The binder covers a surface of the thermonuclease-family endonuclease YncB, from Hyphomicrobiales, that centers on a helix with small and hydrophobic side chains exposed. Aromatic residues on strands flank one end of this helix, and a mixed polar and nonpolar patch of strand and loops flanks the other.

Target sequence: MMQKPKIWALALILIAAGAVQAEAQSRSGLVSVANGSRFQLQGSNLWVRLYGIETCDLEQRAFFNGVGWPCGIVAAGWLTQITLGYAIKCIDEGSAEYATFYGRCFLPSGEDIAKLALEKGMAIAKRVNGEPIEESYGLIEAEAREKKAGVWSSNFQSGGNFYRAAD

Starting binder sequence: SDDDDDDEDLEKFRKSLEEEIEDNKEQLEKVAKRRKDDDDDDDDDELIDKREEKLKSFMKILRDFLDSLEK

Predicted starting complex, target first:
């Protein structure tokens, strides 16, 4: 017995389910950036770690042809630049630590900040057992890696792993 | 051929960092225009000023790095 692919059935009602779930737990505010993936929401004293990605730490450097460049400063600067002056909306994806949650965060335009970071090569997809915890982020990362965007133009270390630009 | 590949890679890398600096400048200009048009929230202005100052310091660090590549 073959069950019909649940994918197309779920697609037929995706608007109702997906839209409702996306709005259930969100917080908004101006942000104070600590590094390329971590910031504080003003007004709530909550910290946010961007869900599904990793970036260079603020003091971290990556290497291009033996030259260390400030990948942490670049990532933090980029996040500061794109959020400057905007109220950022974050959907709570779960508690990380005290007063900190993993957030899926959006610009007022509706663009997913983590996706933009991946496209720009400011971030890599977070992985568990070799698999991205968010599959769509892994696909975006793969495209950025092929283009040698951002960190993919150099060697860097993330999550205890040392990564190299594609040969 | 190896020298050409290295030069091309270095130029692409340098250009991407210069684009980041230019993008930062553009955002500072956009925010300045918005604050002139929507000047109703002084608390937000202070936070935005601190973030603008931080972005300018990041740009200085990046410009200093790019300058070191020229030498």

The 71-residue minibinder lays two helices across this surface. Helix 1 runs from target Phe64 and Trp69, past Gln81, to Tyr86. Helix 2 returns from target Leu30, over Gly77 and Ile73, to Val67. All structures and effects on binding described here are computed predictions, not measurements. Each variant is compared with the parent sequence, the best design up to that point, and its swaps are carried forward only if it improves on that parent.

## Variant 1: p.Asp44Asn

With p.Asp44Asn present, the binder's hold on the target is predicted to stay about the same. Asp44, in helix 2, rests against target Leu30. Asparagine only grazes that leucine, and binder Leu47 loses its contact with it too. Neither the charge nor this peripheral packing appears decisive, and Asp44 stays.

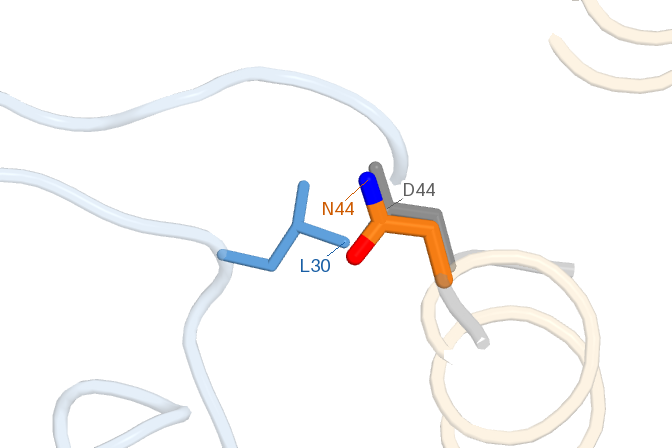
The p.Asp44Asn swap beside target Leu30, with the old side chain in gray, the new one in orange and target residues in blue. Each close-up shows one of several predicted models, with close polar atoms joined by dashes; only those that persist from model to model count as bonds in the text.

## Variant 2: p.Phe58Tyr

The swap p.Phe58Tyr is a large predicted gain for binding. Phe58, in helix 2, lies against Ile73, Ala76 and Gly77 of the target helix, where small residues leave room for a flat ring. Tyrosine keeps the ring and the same partners, so the contacts do not explain the size of the gain. Its hydroxyl may suit the edge of this shallow site. The variant becomes the parent sequence.

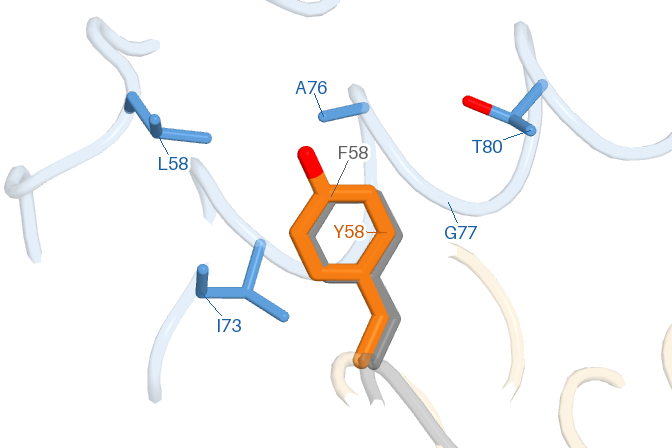
The p.Phe58Tyr swap with target Leu58, Ile73, Ala76, Gly77 and Thr80.

## Variant 3: p.Leu55Asp

Predicted binding after p.Leu55Asp is greatly reduced. Leu55 sits one turn from binder Tyr58 and fits against target Gly77, Thr80 and Gln81. With aspartate there, the binder cannot be placed reliably on the target. The likely cause is that a short, charged side chain gives up hydrophobic packing and is costly to bury at the center of the interface. Leu55 is retained.

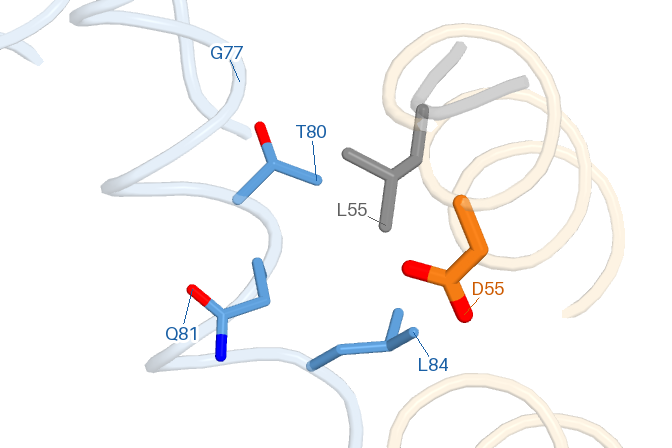
The p.Leu55Asp swap laid onto the parent's pose, with target Gly77, Thr80, Gln81 and Leu84.

## Variant 4: p.Arg34His and p.Phe65Leu

When p.Arg34His and p.Phe65Leu are both present, the binder's hold is expected to loosen sharply. In the parent, Arg34 of helix 1 leans on target Tyr86, while Phe65 of helix 2 meets target Val67, Trp69 and Pro70 at the opposite end of the interface. The variant has no dependable bound arrangement. Losing an aromatic ring against tryptophan and proline is a plausible cause, but the swaps are not tested separately. Both are dropped.

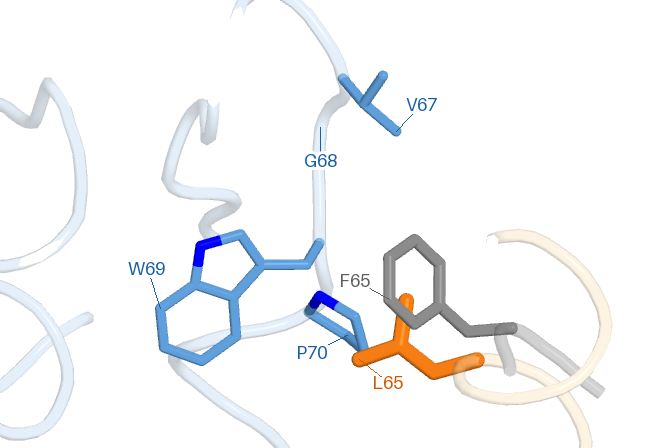
The p.Phe65Leu swap laid onto the parent's pose, with target Val67, Gly68, Trp69 and Pro70.

## Variant 5: p.Gln27Lys

The swap p.Gln27Lys is a loss for modelled binding. Gln27, in helix 1, lies against target Gln81 and Leu84 and hydrogen-bonds to the Leu84 backbone. Lysine preserves these contacts and adds a bond to the Gln81 backbone, so the contacts leave the loss unexplained. An extra hydrogen bond in a model does not guarantee a better design, and the swap is discarded.

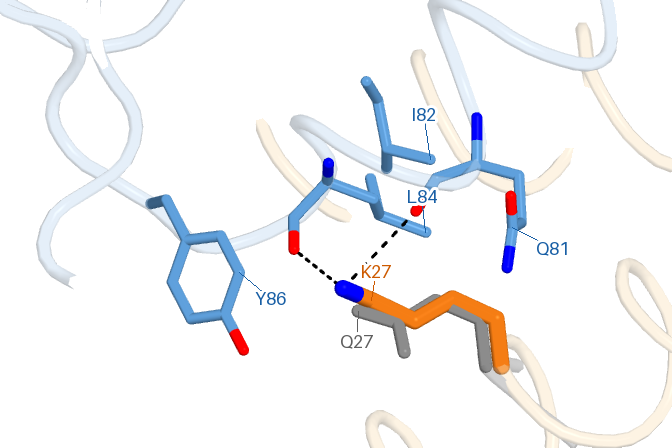
The p.Gln27Lys swap with target Gln81, Ile82, Leu84 and Tyr86.

## Variant 6: p.Arg51Glu

Computed binding after p.Arg51Glu is improved. Arg51, in helix 2, touches target Val31 and hydrogen-bonds to its backbone. Glutamate engages the same strand further along, lying against Ser32 and bonding to it and to the Val33 backbone. A carboxylate accepts hydrogen bonds well from hydroxyl and backbone NH groups, which may make it the better match here.

Nearby contacts may share in the gain. Binder Lys54 now bonds to target Ser32, binder Ile48 meets target Leu30, and binder Gln27 bonds to the backbone of target Gln81. Glu51 joins Tyr58 in the parent sequence.

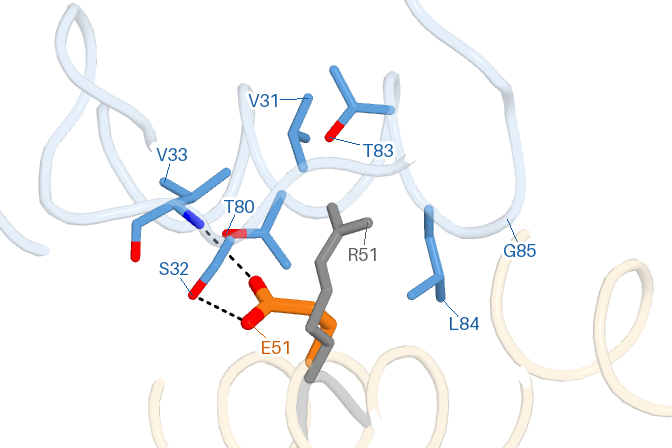
The p.Arg51Glu swap with target Val31, Ser32 and Val33, and nearby Thr80 and Leu84.

## Variant 7: p.Gln27Met

With p.Gln27Met in place, the binder's predicted grip holds about steady. Methionine still lies against target Gln81 and Leu84 but lacks glutamine's hydrogen bonds to their backbone. Elsewhere, binder Ile61 gains contact with target Pro70. The bonds seem dispensable, or nonpolar packing makes up for them. The parent sequence is unchanged.

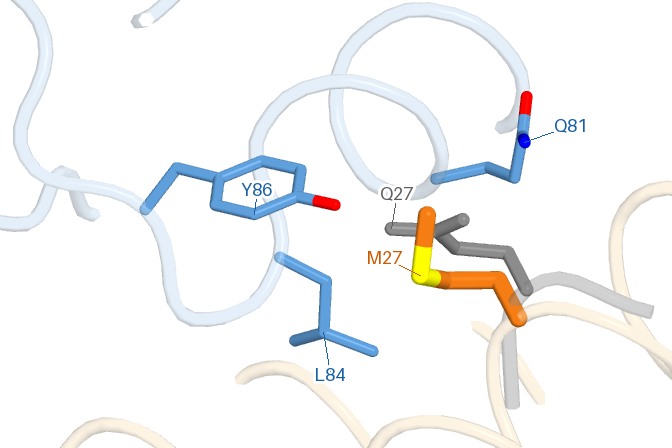
The p.Gln27Met swap with target Gln81, Leu84 and Tyr86.

## Variant 8: p.Gln27Arg and p.Leu62Val

Together, p.Gln27Arg and p.Leu62Val are a predicted gain for binding. Arg27 keeps the packing against target Gln81 and Leu84 and the bond to the Leu84 backbone, gives up the bond to Gln81, and extends to Tyr86. In helix 2, Leu62 sits against target Ile73 and Val74, which the shorter valine only brushes. Binder Ile61 gains contact with target Pro70, and binder Ile48 loses contact with target Gly85.

Arginine's flat guanidinium group can lie against an aromatic ring, which might distinguish it from lysine at this position. Neither swap is tested alone, however, so the credit belongs to the pair. Both enter the parent sequence.

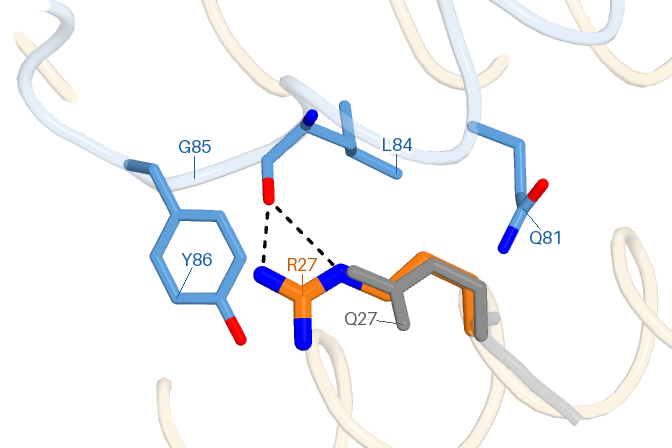
The p.Gln27Arg swap with target Gln81, Leu84, Gly85 and Tyr86.

## Variant 9: p.Leu47His

Modelled binding after p.Leu47His is essentially unchanged. Leu47, in helix 2, contacts target Leu30 and Gln42. Histidine keeps these partners, spreads onto target Val31 and Ser32, and hydrogen-bonds to the backbone of that valine. The cost of stripping water from a polar ring may offset the added contacts. Leu47 stays.

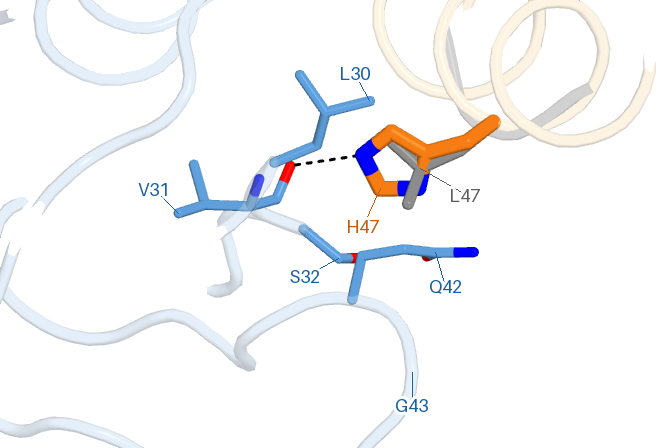
The p.Leu47His swap with target Leu30, Val31, Ser32, Gln42 and Gly43.

## Variant 10: p.Arg34Asp

With p.Arg34Asp present, the binder is expected to hold the target about as well as before. In this parent, Arg34 only skims target Tyr86, and aspartate makes no lasting contact. Tolerance of a charge reversal suggests that the position contributes little. It also points indirectly to p.Phe65Leu as the damaging swap in variant 4, although the parent differs. Arg34 is kept.

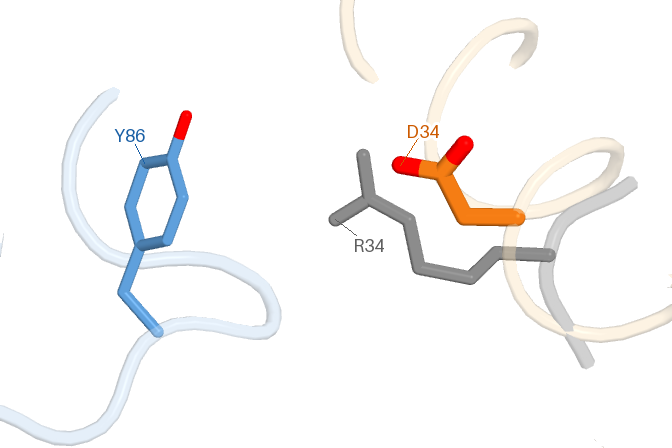
The p.Arg34Asp swap with target Tyr86.

## Variant 11: p.Asp23Leu and p.Asn24Asp

The pair p.Asp23Leu and p.Asn24Asp is predicted to be binding-neutral. Both positions lie in helix 1 near target Gln81. Residue 23 grazes it as either aspartate or leucine, while residue 24 trades packing against it for a hydrogen bond. Binder Glu20 also gains a bond to Gln81. Such bonds may simply replace ones made with water, and neither swap is carried forward.

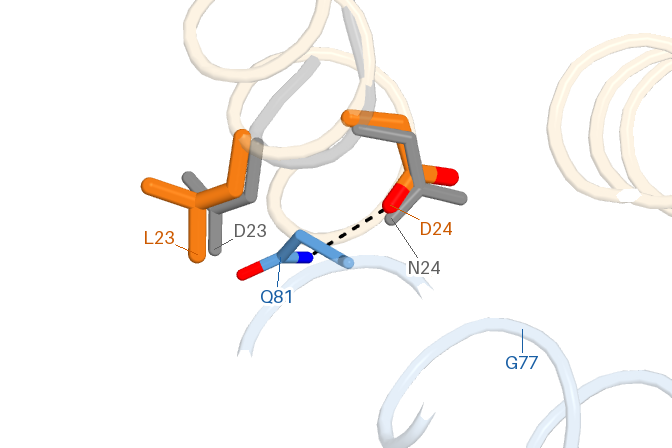
The p.Asn24Asp and p.Asp23Leu swaps with target Gly77 and Gln81.

## Variant 12: p.Asp38Glu

Computed binding after p.Asp38Glu is about the same. This residue lies in the loop between the binder's helices and has no persistent contact with the target in either form. A slightly longer side chain of the same charge presumably has little to act on there, and Asp38 remains.

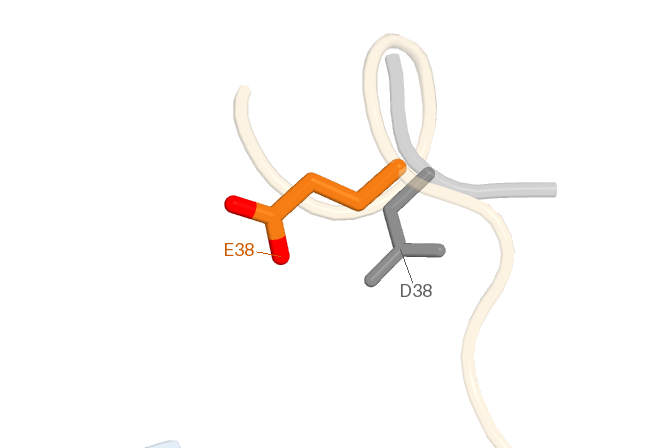
The p.Asp38Glu swap, with no target residue near enough to be drawn.

## Variant 13: p.Asp9Ala

With p.Asp9Ala in place, the modelled hold on the target neither tightens nor loosens appreciably. Asp9, early in helix 1, makes only glancing contact with target Phe64, as does alanine. Removing a charge beside the ring seems to bring little when no closer packing follows. The swap is not adopted.

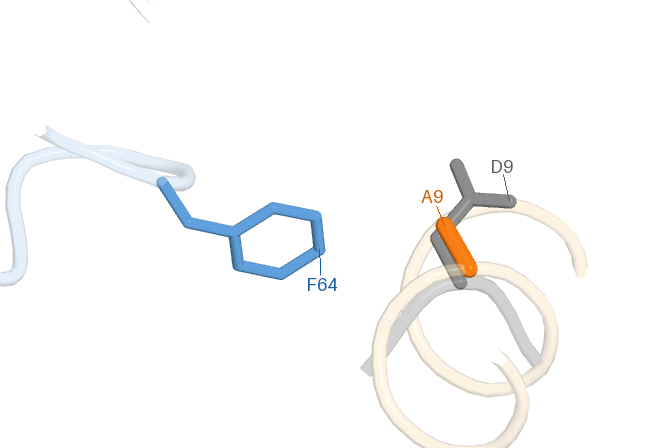
The p.Asp9Ala swap with target Phe64.

## Variant 14: p.Asp23Thr

The swap p.Asp23Thr is neutral for predicted binding. Threonine settles against target Gln81, which aspartate only brushes, but the closer contact brings no clear benefit. Together with the leucine of variant 11, this suggests a permissive position at the rim of the interface. Asp23 stays.

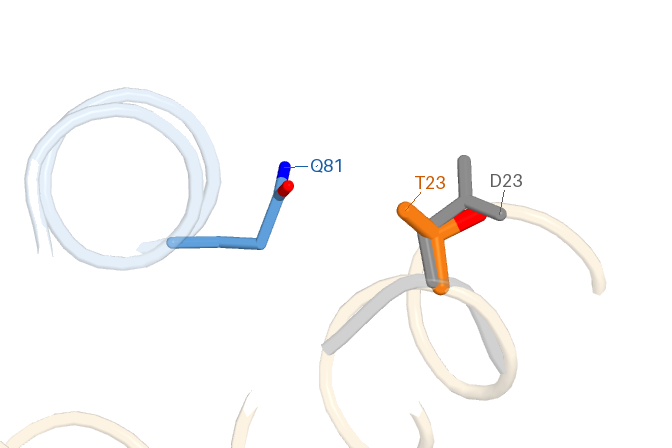
The p.Asp23Thr swap with target Gln81.

## Variant 15: p.Glu20Gln

Predicted binding after p.Glu20Gln is little changed. Glu20, in helix 1, forms a salt bridge with target Lys120 and lies against Met122. Glutamine loses these contacts and instead hydrogen-bonds to the backbone of target Val74. Either the salt bridge is worth little, as is common near solvent, or the new bond compensates. Glu20 is retained.

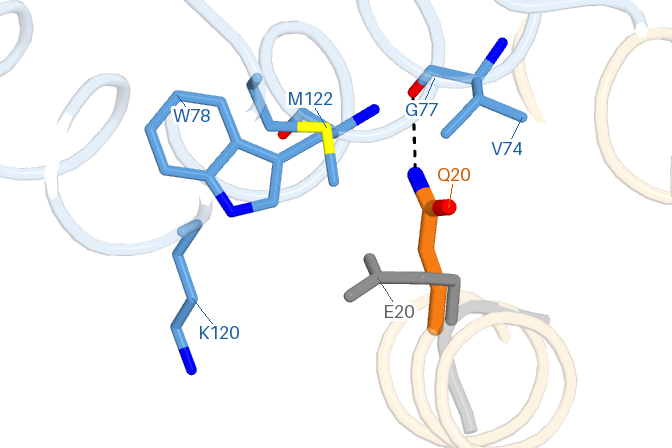
The p.Glu20Gln swap with target Val74, Gly77, Trp78, Lys120 and Met122.

## Variant 16: p.Asp9Ala and p.Arg34Met

When p.Asp9Ala and p.Arg34Met are combined, the binder's hold is predicted to remain much as it is. Ala9 skims target Phe64 as aspartate does, and Met34 lightly touches target Gly85 as well as the Tyr86 that arginine grazes. Binder Arg27 gains hydrogen bonds to target Tyr86 and the Gln81 backbone, without evident benefit. The result agrees with the neutral single swaps at both positions, and the parent sequence stands.

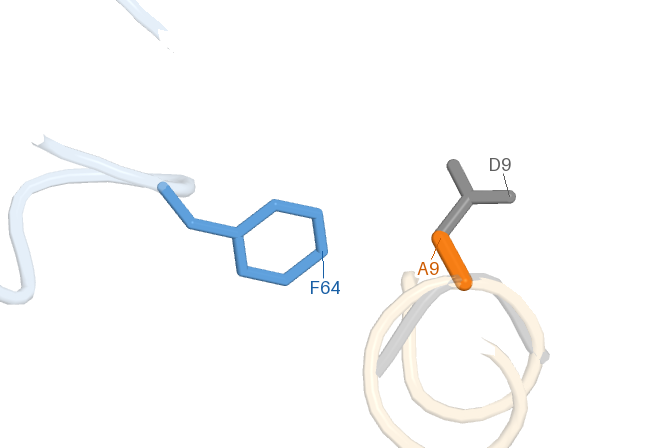
The p.Asp9Ala swap of this pair, with target Phe64.

## Variant 17: p.Leu47Met

The swap p.Leu47Met is computed to be binding-neutral. Methionine meets target Leu30 and Gln42 just as leucine does, and binder Ile48 regains contact with target Gly85. Leucine, histidine and methionine all fare alike here, suggesting that this patch does not demand a precise shape. Leu47 is kept.

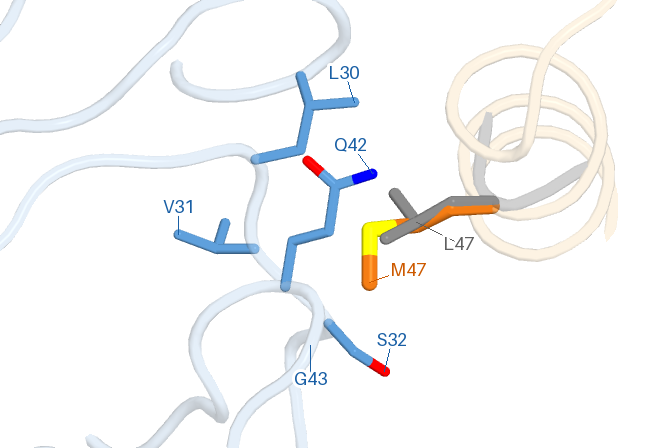
The p.Leu47Met swap with target Leu30, Val31, Ser32, Gln42 and Gly43.

## The resulting design and the target's preferences

The best design is variant 8, which carries p.Gln27Arg, p.Arg51Glu, p.Phe58Tyr and p.Leu62Val. Its predicted binding is far better than that of the starting binder, and its interface is modelled with confidence.

Final binder sequence: SDDDDDDEDLEKFRKSLEEEIEDNKERLEKVAKRRKDDDDDDDDDELIDKEEEKLKSYMKIVRDFLDSLEK

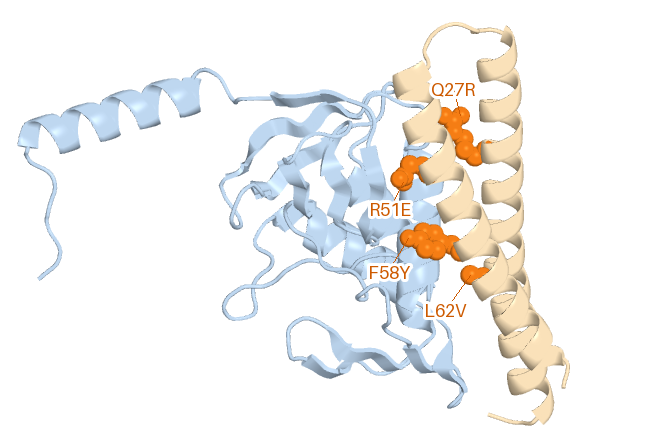
The whole final complex, with the target in pale blue, the binder in pale orange and side chains that differ from the start as orange spheres.

The predictions favor a hydrophobic and aromatic center along binder helix 2. Tyrosine at position 58 is much preferred to phenylalanine, and in the final model it covers target Leu58, Ile73, Ala76 and Gly77. Beside it, binder Leu55 supplies nonpolar packing over target Gly77, Thr80 and Gln81. Binder Phe65 is probably best left aromatic against target Trp69 and Pro70. Binder Leu10, Phe13, Leu17 and Ile61 also cover this end of the site, though no variant tests them.

Toward the other end, the predictions favor glutamate over arginine at binder position 51, where it joins Lys54 in bonding to target Ser32 and the Val33 backbone. They also favor Arg27, reaching target Tyr86, when it is paired with Val62. Binder positions 9, 20, 23, 24, 34, 38, 44 and 47 each accept at least one swap with little predicted effect, even where contacts are added. The changes to avoid are aspartate at position 55, lysine at position 27, and histidine at position 34 combined with leucine at position 65.